Substitutions in a nanobody designed against a LytTR family regulator

The target, a LytTR family transcriptional regulator from Spirosoma profusum (possibly one domain of it): MKSTPHLKPHIPDGTPQVSWLLAEGNYTHLHFHNGSQYLLAITLCKVCQRYPYLLRLNKQLAVDPTLIVGWQRLAAKQMIVVLERWGNRQTVVVSRRRIREVRQLLRQIKG

The starting nanobody: QVQLQESGGGLVQPGGSLRLSCAASGFLSSNSILSWVRQAPGEGREWVSDILLGGGFKFYADSVKGRFTIARDNVKNTLYLLMDSLKSDDTAVYYCARQLISYTPTSEDKIHWGQGTQVTVSS

Structure prediction before any mutation:
């Protein structure tokens, strides 16, 4: 079930702001705030280096923090983040090793 | 397969109260999120409240904080929405929904929805 609406050899310049990135094997699916999408044959880690404003939540997902409308630490090693985009509400897991960094950033941005 | 059925809607005056129920059938794992979502005529869906079954953590939209309470009866497998201090803006069809916690955003076709119950706040 892979989608390849656009294949590009590099990250495009002048594109709208990226809303979130989704890893799919060695490919990264770029989702933009304007609703457009690209598929790149570049790993999520490398794409994130080009978009330093994105917050990596887990191995599969990095998001624009402006999409985060809530979060909850469920246990010492378990955290969720709630995303909202165009009225859609999604809840995702923060990987264990990223919980401290994610919590620190969210406290700085949202209080 | 999970099936959801809402009840308890009705006509109420501003300032009044209602309790909505959502009876669930089928297995609900501890990584389930149960939600109330409402939709007024001609508008998009508006998220109201969530409860995470695995820890009982609750979330509320700013528009309903302090007025609405989400609760669950684990024995009856039933979700509630207690609505106080109702306003005309709360008029909508209220849906119960279930999704699972995941590492990636859940696609809309994997969310289980109930049939909805009408709430009308009118003087």
């Amino acid at each position: 079930m892979k989608s390849t609406p656009h294949l590009k050899p590099h990250i495009p310049d002048g594109t709208p702001q990226v809303s979130w990135l989704l890893a799919e094997g060695n490919y990264t699916h770029l989702h933009f705030h304007n609703g457009s999408q690209y598929l790149l044959a570049i790993t999520l880690c490398k794409v994130c280096q080009r978009y330093p404003y994105l917050l990596r939540l887990n191995k599969q997902l990095a998001v624009d923090p402006t999409l985060i409308v809530g979060w909850q630490r469920l246990a010492a090693k378990q955290m969720i983040v709630v995303l909202e985009r165009w009225g859609n509400r999604q809840t995702v897991v923060v990987s264990r090793r990223r919980i401290r960094e994610v919590r620190q950033l969210l406290r700085q941005i949202k209080g | 397969q999970v099936q959801l059925q809402e009840s308890g809607g009705g006509l109420v005056q501003p300032g009044g109260s209602l309790r909505l129920s959502c009876a669930a059938s089928g297995f609900l794992s501890s990584n389930s999120i149960l939600s109330w979502v409402r939709q007024a005529p001609g508008e998009g869906r508006e998220w109201v409240s969530d409860i995470l079954l695995g820890g009982g953590f609750k979330f509320y939209a700013d528009s309903v904080k302090g007025r609405f309470t989400i609760a669950r009866d684990n024995v009856k497998n039933t979700l509630y929405l207690l609505m106080d201090s109702l306003k005309s803006d709360d008029t909508a069809v209220y849906y119960c929904a279930r999704q699972l916690i995941s590492y990636t955003p859940t696609s809309e076709d994997k969310i289980h929805w109930g049939q909805g119950t009408q709430v009308t706040v009118s003087s």

The site consists mostly of target strands. In the nanobody's CDR3 loop, Pro105 sits among target Trp20, Leu61, Gln90 and Val92, while its neighbours hydrogen-bond through their backbones to target Asn58, Gln90 and Val93. CDR2 covers target Gln72 and Leu74, and its Asp50 forms a salt bridge with target Arg89, which also rests against the nanobody's framework Trp47.

All structures and binding outcomes here come from computation, not measurement. Residues are numbered sequentially along each chain, not by an antibody scheme. Each round alters the baseline, the best nanobody so far.

Round 1. Q: Suppose we change glutamine 99 to arginine and serine 102 to threonine. Would the nanobody become a poorer binder?
A: No, it is predicted to be far better, and becomes the baseline. In CDR3, Gln99 only grazes the target, whereas Arg99 lies against target Arg89 and hydrogen-bonds to its backbone. Thr102 keeps the backbone pairing with target Val93 and extends it to Thr91, perhaps because branched threonine favors a strand shape. Either substitution could account for the gain.

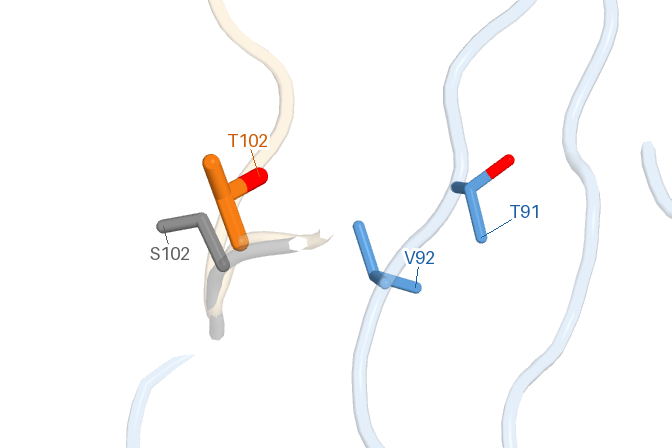
Serine 102 to threonine near target Thr91 and Val92, with the old side chain gray, the new one orange and target residues blue. Throughout, dashed lines are the polar contacts of just the one model drawn; some don't hold up in repeat predictions, and the text doesn't count them.

Round 2. Q: Is isoleucine 33 to leucine, with proline 105 to methionine, predicted to improve on the baseline?
A: No, it is a large step backward. In the baseline, Ile33 of CDR1 touches target Thr91, and Pro105 nestles against target Trp20, Leu61 and Gln90. The variant cannot be placed reliably, so its contacts are unknown. Long, flexible methionine may fit poorly where a compact ring sits.

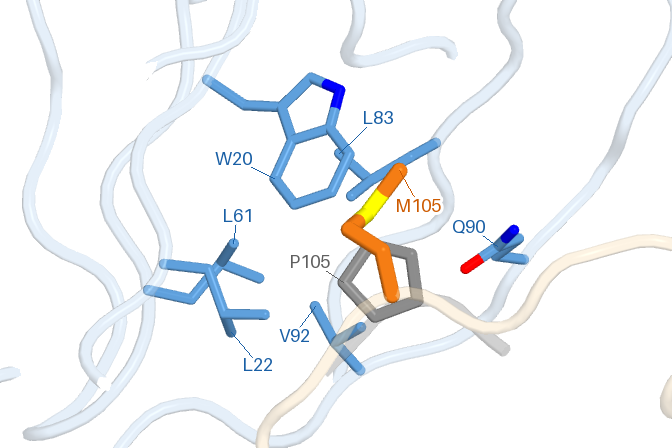
Proline 105 to methionine, with target Trp20, Leu61 and Gln90.

Round 3. Q: I only have budget for improvements. Does phenylalanine 57 to isoleucine, with proline 105 to asparagine, qualify?
A: It doesn't; predicted binding falls sharply. CDR2 loses the aromatic ring covering target Gln72 and Leu74, and a polar amide replaces the proline beside target Trp20 and Leu61. Both could cost nonpolar packing, though no dependable bound structure emerges to show it.

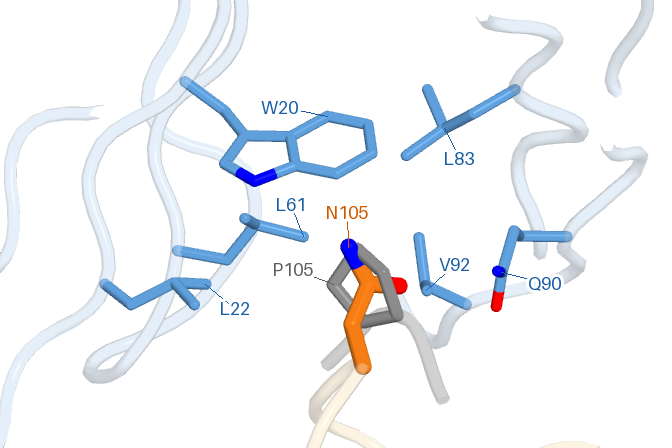
Proline 105 to asparagine, overlaid on the baseline pose near target Trp20 and Leu61.

Round 4. Q: Suppose we change glutamate's way at position 99, arginine 99 to glutamate. Would binding suffer?
A: Yes, it is predicted to be far poorer. Arg99 packs against target Arg89 and bonds to its backbone, while the variant has no trustworthy placement. An acid might seem suited to a target arginine, but glutamate is shorter, cannot donate a side-chain hydrogen bond, and may repel the nanobody's Asp50, which already engages that residue.

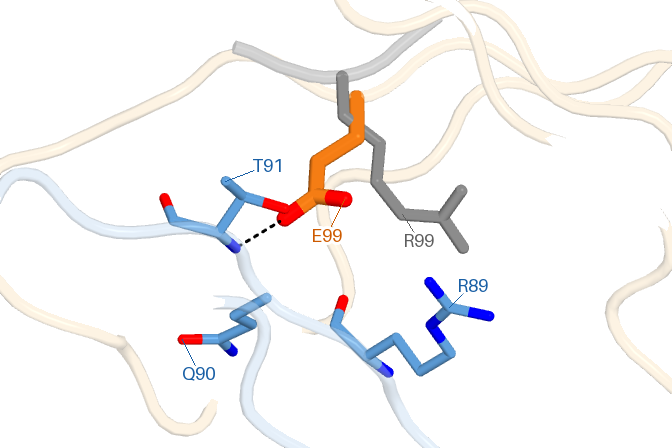
Arginine 99 to glutamate, with target Arg89, Gln90 and Thr91.

Round 5. Q: Would you let me know whether tyrosine 103 to histidine, with proline 105 to threonine, is an improvement?
A: No, the prediction is a major step backward. Tyr103 lies against target Asn58 and Pro105 against target Trp20 and Leu61, so the pair disturbs neighbouring CDR3 contacts. With the variant's position uncertain, lost packing or loop rigidity is only a plausible cause.

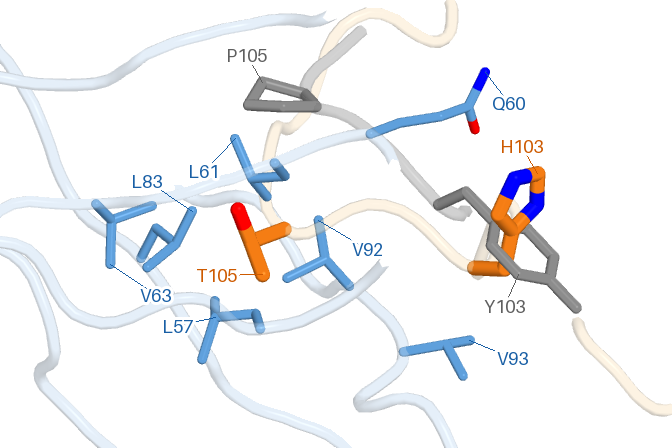
Tyrosine 103 to histidine and proline 105 to threonine, overlaid on the baseline pose near target Leu61, Val92 and Val93.

Round 6. Q: If I can fund only better binders, does threonine 102 to tryptophan qualify?
A: It doesn't; computed binding drops steeply, and no convincing complex forms. Thr102 pairs its backbone with target Thr91 and Val93. Such pairing needs the chains close together, which a broad, rigid indole may prevent.

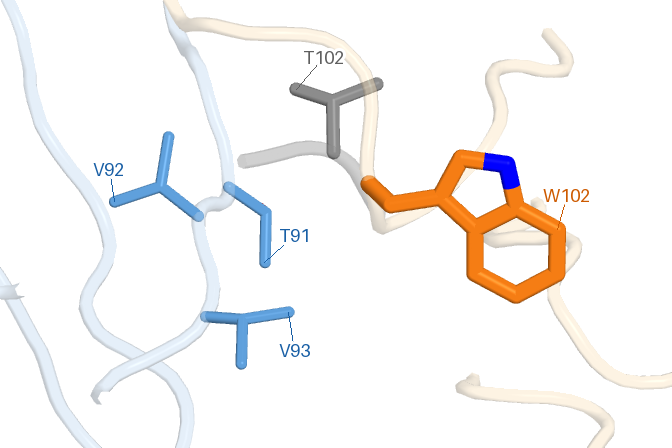
Threonine 102 to tryptophan, overlaid on the baseline pose beside target Thr91, Val92 and Val93.

Round 7. Q: Suppose aspartate 50 to phenylalanine accompanies threonine 102 to tryptophan. Would this be a poorer binder?
A: Yes, far poorer in the model, again without a reliable placement. Phenylalanine cannot replace Asp50's salt bridge to target Arg89. Because Trp102 is so damaging alone, however, this round cannot reveal what the bridge is worth.

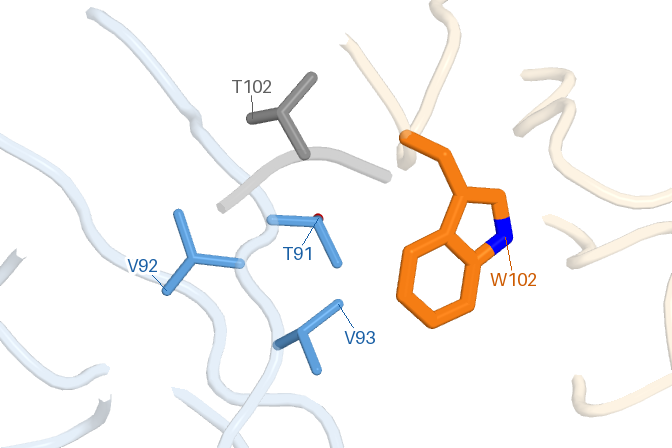
Threonine 102 to tryptophan in this variant, overlaid on the baseline pose by target Thr91, Val92 and Val93.

Round 8. Q: Is isoleucine 101 to valine, with glutamate 108 to arginine, predicted to be an improvement?
A: No, it is a large setback. The shorter Val101 still touches target Thr91 but no longer reaches Ile80. Glu108 brushes target Asn88, whereas Arg108 finds no lasting partner. The lost hydrophobic contact, the charge reversal or both may be responsible.

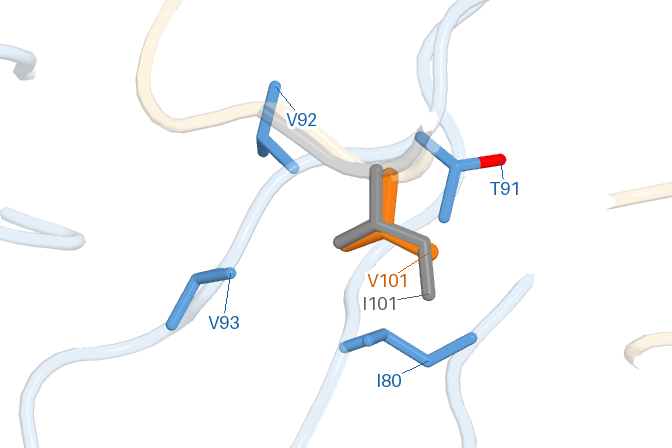
Isoleucine 101 to valine, with target Ile80 and Thr91.

Round 9. Q: Does leucine 52 to glutamine, with phenylalanine 59 to leucine, earn a place in my budget?
A: It doesn't; expected binding goes far down. In the baseline's CDR2, Leu52 meets target Leu74 and Ile80, and Phe59 meets target Gln72. The new contacts cannot be read with confidence, but glutamine probably suits that greasy patch poorly, and leucine offers less surface than a ring.

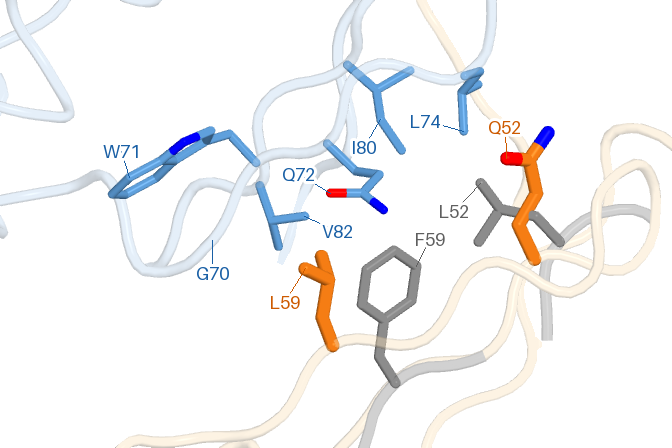
Leucine 52 to glutamine and phenylalanine 59 to leucine, with target Gln72, Leu74 and Ile80.

Round 10. Q: Suppose we change threonine 102 to serine and threonine 104 to valine. Would binding weaken?
A: Yes, it is predicted to weaken. Val104 touches target Leu22 and Gln60 just as threonine does. Ser102, however, loses the backbone bond to target Thr91, mirroring round 1. Ile101 also leaves target Thr91, and Arg99 moves its hydrogen bond there from target Arg89. Looser strand pairing is a reasonable inference.

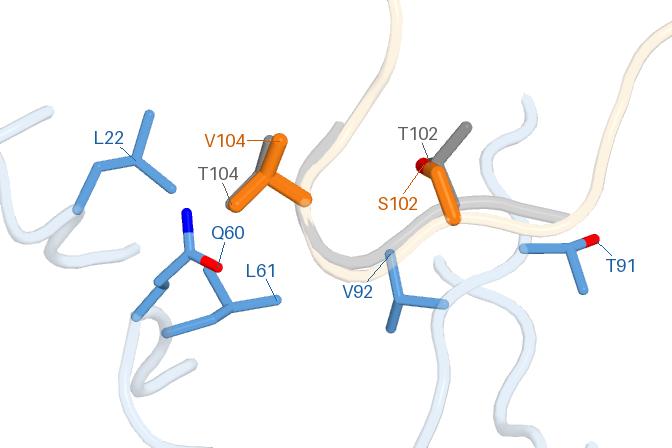
Threonine 102 to serine and threonine 104 to valine, with target Leu22, Gln60 and Thr91.

Round 11. Q: Could you tell me whether phenylalanine 57 to isoleucine, with phenylalanine 59 to asparagine, improves on the baseline?
A: No, it is predicted to be far worse. Both rings lean on target Gln72, and Phe57 also covers target Leu74. Without them the nanobody finds no settled position, suggesting that at least one matters.

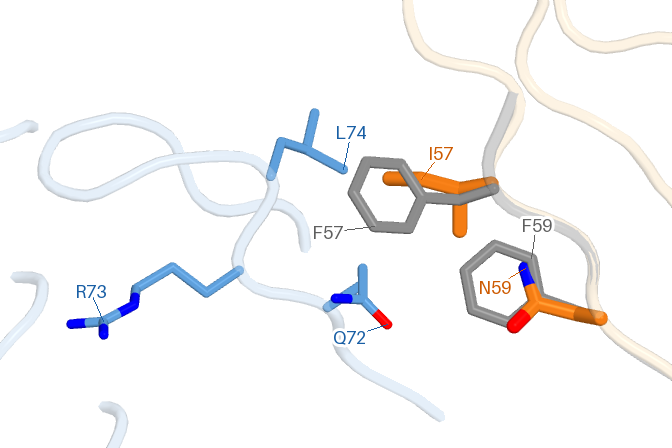
Phenylalanine 57 to isoleucine and phenylalanine 59 to asparagine, overlaid on the baseline pose near target Gln72, Arg73 and Leu74.

Round 12. Q: My budget covers only gains. Does leucine 100 to glycine, with threonine 104 to valine, qualify?
A: It doesn't; modelled binding goes down. Position 100 only skims target Thr91 before and after, and Val104 keeps target Leu22 and Gln60. Pro105 even gains contact with target Val92, so the contacts do not explain the decline. Glycine may make CDR3 too flexible.

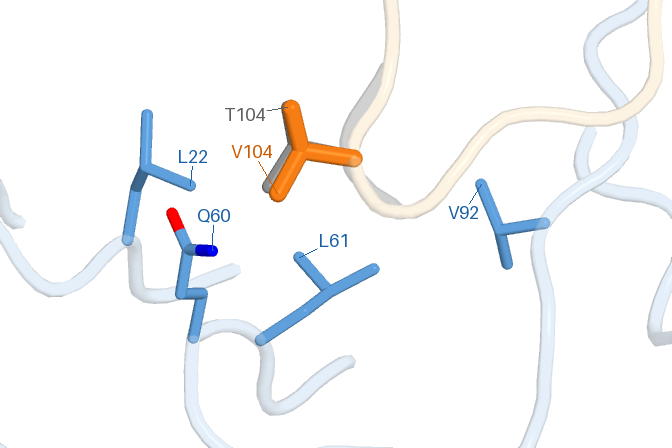
Threonine 104 to valine, with target Leu22, Gln60, Leu61 and Val92.

Round 13. Q: Suppose we change threonine 102 to methionine and tyrosine 103 to asparagine. Would the binder be poorer?
A: Yes, poorer by prediction. Both positions keep their backbone bonds, and Pro105 gains target Leu83, but Asn103 lacks tyrosine's packing against target Asn58. The missing ring may be the cost, although methionine could contribute.

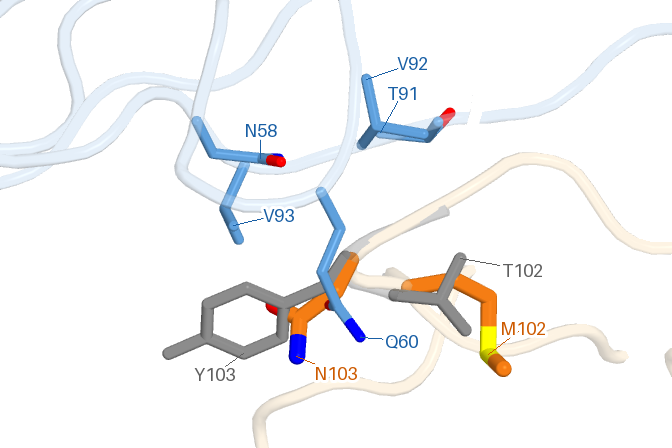
Threonine 102 to methionine and tyrosine 103 to asparagine, with target Asn58, Thr91 and Val93.

Round 14. Q: Is leucine 100 to histidine, with threonine 104 to valine, predicted to be an improvement?
A: Yes, a large one, and both enter the baseline. His100 still only skims target Thr91, and Val104 retains target Leu22 and Gln60. Elsewhere, Glu108 gains packing and a hydrogen bond with target Asn88, while Arg99 loses its bond to target Arg89's backbone. This variant differs from round 12 only at position 100, so histidine outperforms glycine there, perhaps by shaping the loop.

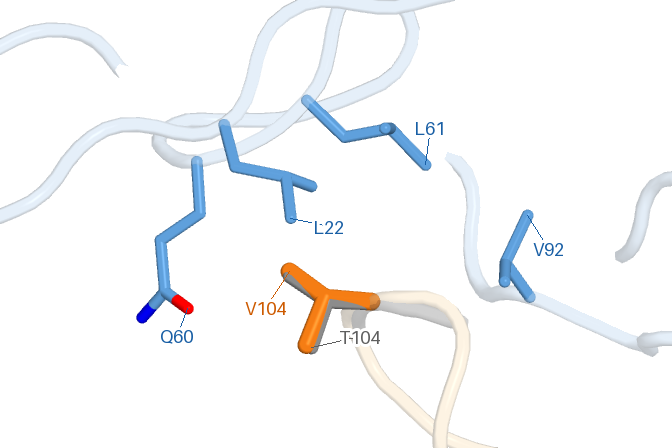
Threonine 104 to valine in this variant, beside target Leu22 and Gln60.

Round 15. Q: Does arginine 99 to glutamine qualify for a budget reserved for better binders?
A: It doesn't; predicted binding goes down. Arg99 rests against target Arg89 despite their like charges, and Gln99 trades that packing for a bond to the same residue's backbone. Other contacts shift, with framework hydrogen bonds appearing and Glu108 losing its bond to target Asn88. Arginine's packing may outweigh the repulsion.

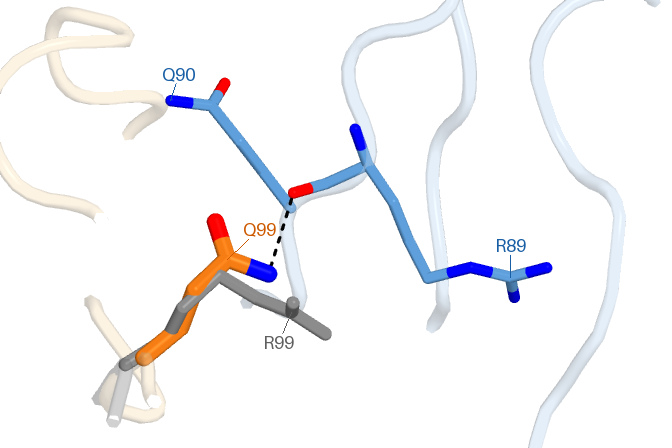
Arginine 99 to glutamine, with target Arg89 and Gln90.

Round 16. Q: Suppose we change threonine 106 to valine. Would the nanobody bind more poorly?
A: No, it is predicted to bind better, and becomes the baseline. This CDR3 position bonds to target Gln90 through its backbone either way, and Glu108 loses its hydrogen bond to target Asn88, so the contacts leave the gain unexplained. Valine swaps a hydroxyl for a methyl, which may be easier to shield from water.

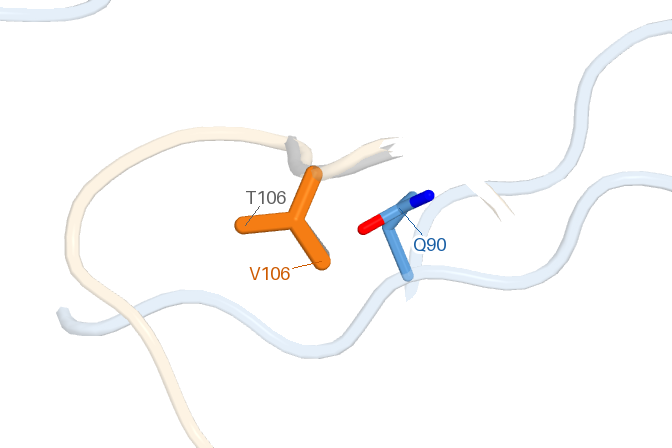
Threonine 106 to valine, with target Gln90.

Round 17. Q: Would you let me know whether phenylalanine 59 to valine, with histidine 100 to tyrosine, is an improvement?
A: No, it is a large predicted step backward. Both positions touch the target only lightly before and after, but CDR2 rearranges: Leu52 moves from target Ile80 to Leu74, and Phe57 loses target Leu74. Phe59 may brace its neighbours, though Tyr100 could share the blame.

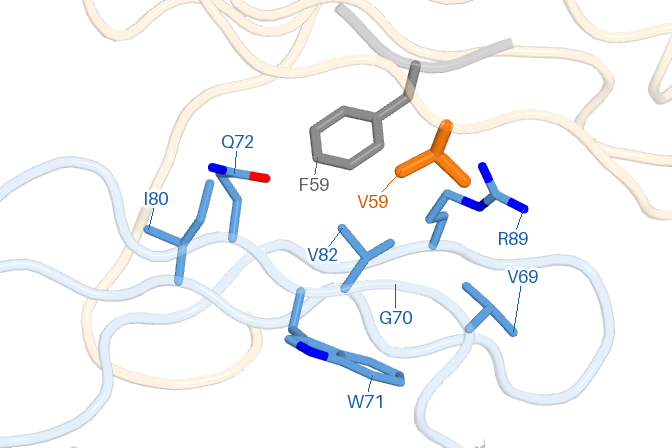
Phenylalanine 59 to valine, with target Trp71, Gln72, Val82 and Arg89.

The best design overall comes from round 16: QVQLQESGGGLVQPGGSLRLSCAASGFLSSNSILSWVRQAPGEGREWVSDILLGGGFKFYADSVKGRFTIARDNVKNTLYLLMDSLKSDDTAVYYCARRHITYVPVSEDKIHWGQGTQVTVSS

It carries Arg99, His100, Thr102, Val104 and Val106, has a confidently modelled interface, and is predicted to bind far better than the start.

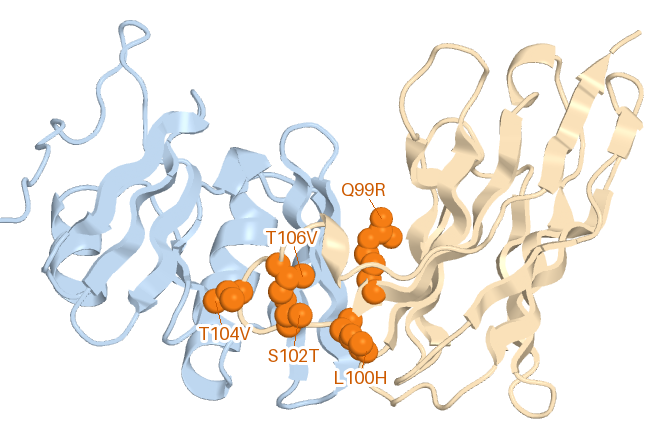
The final complex, with the target pale blue, the nanobody pale orange and side chains that differ from the start as orange spheres.

The predictions favor a CDR3 that pairs its backbone with target Thr91 and Val93, with threonine at 102. Around that pairing, Ile101 reaches target Ile80, Tyr103 covers target Asn58, and compact Pro105 sits against target Trp20 and Leu61. Valine is preferred to threonine at 106, and Val104 is favored in combination with His100. Target Arg89 is best met by the nanobody's Trp47, Asp50 and Arg99, while target Gln72, Leu74 and Ile80 suit a hydrophobic, aromatic CDR2.

The predictions disfavor glutamate or glutamine at 99 and tryptophan at 102. Variants that replace Pro105, shorten Ile101 or Tyr103, put glycine at 100 or remove the CDR2 rings also fare worse, although each of those lessons rests on paired substitutions.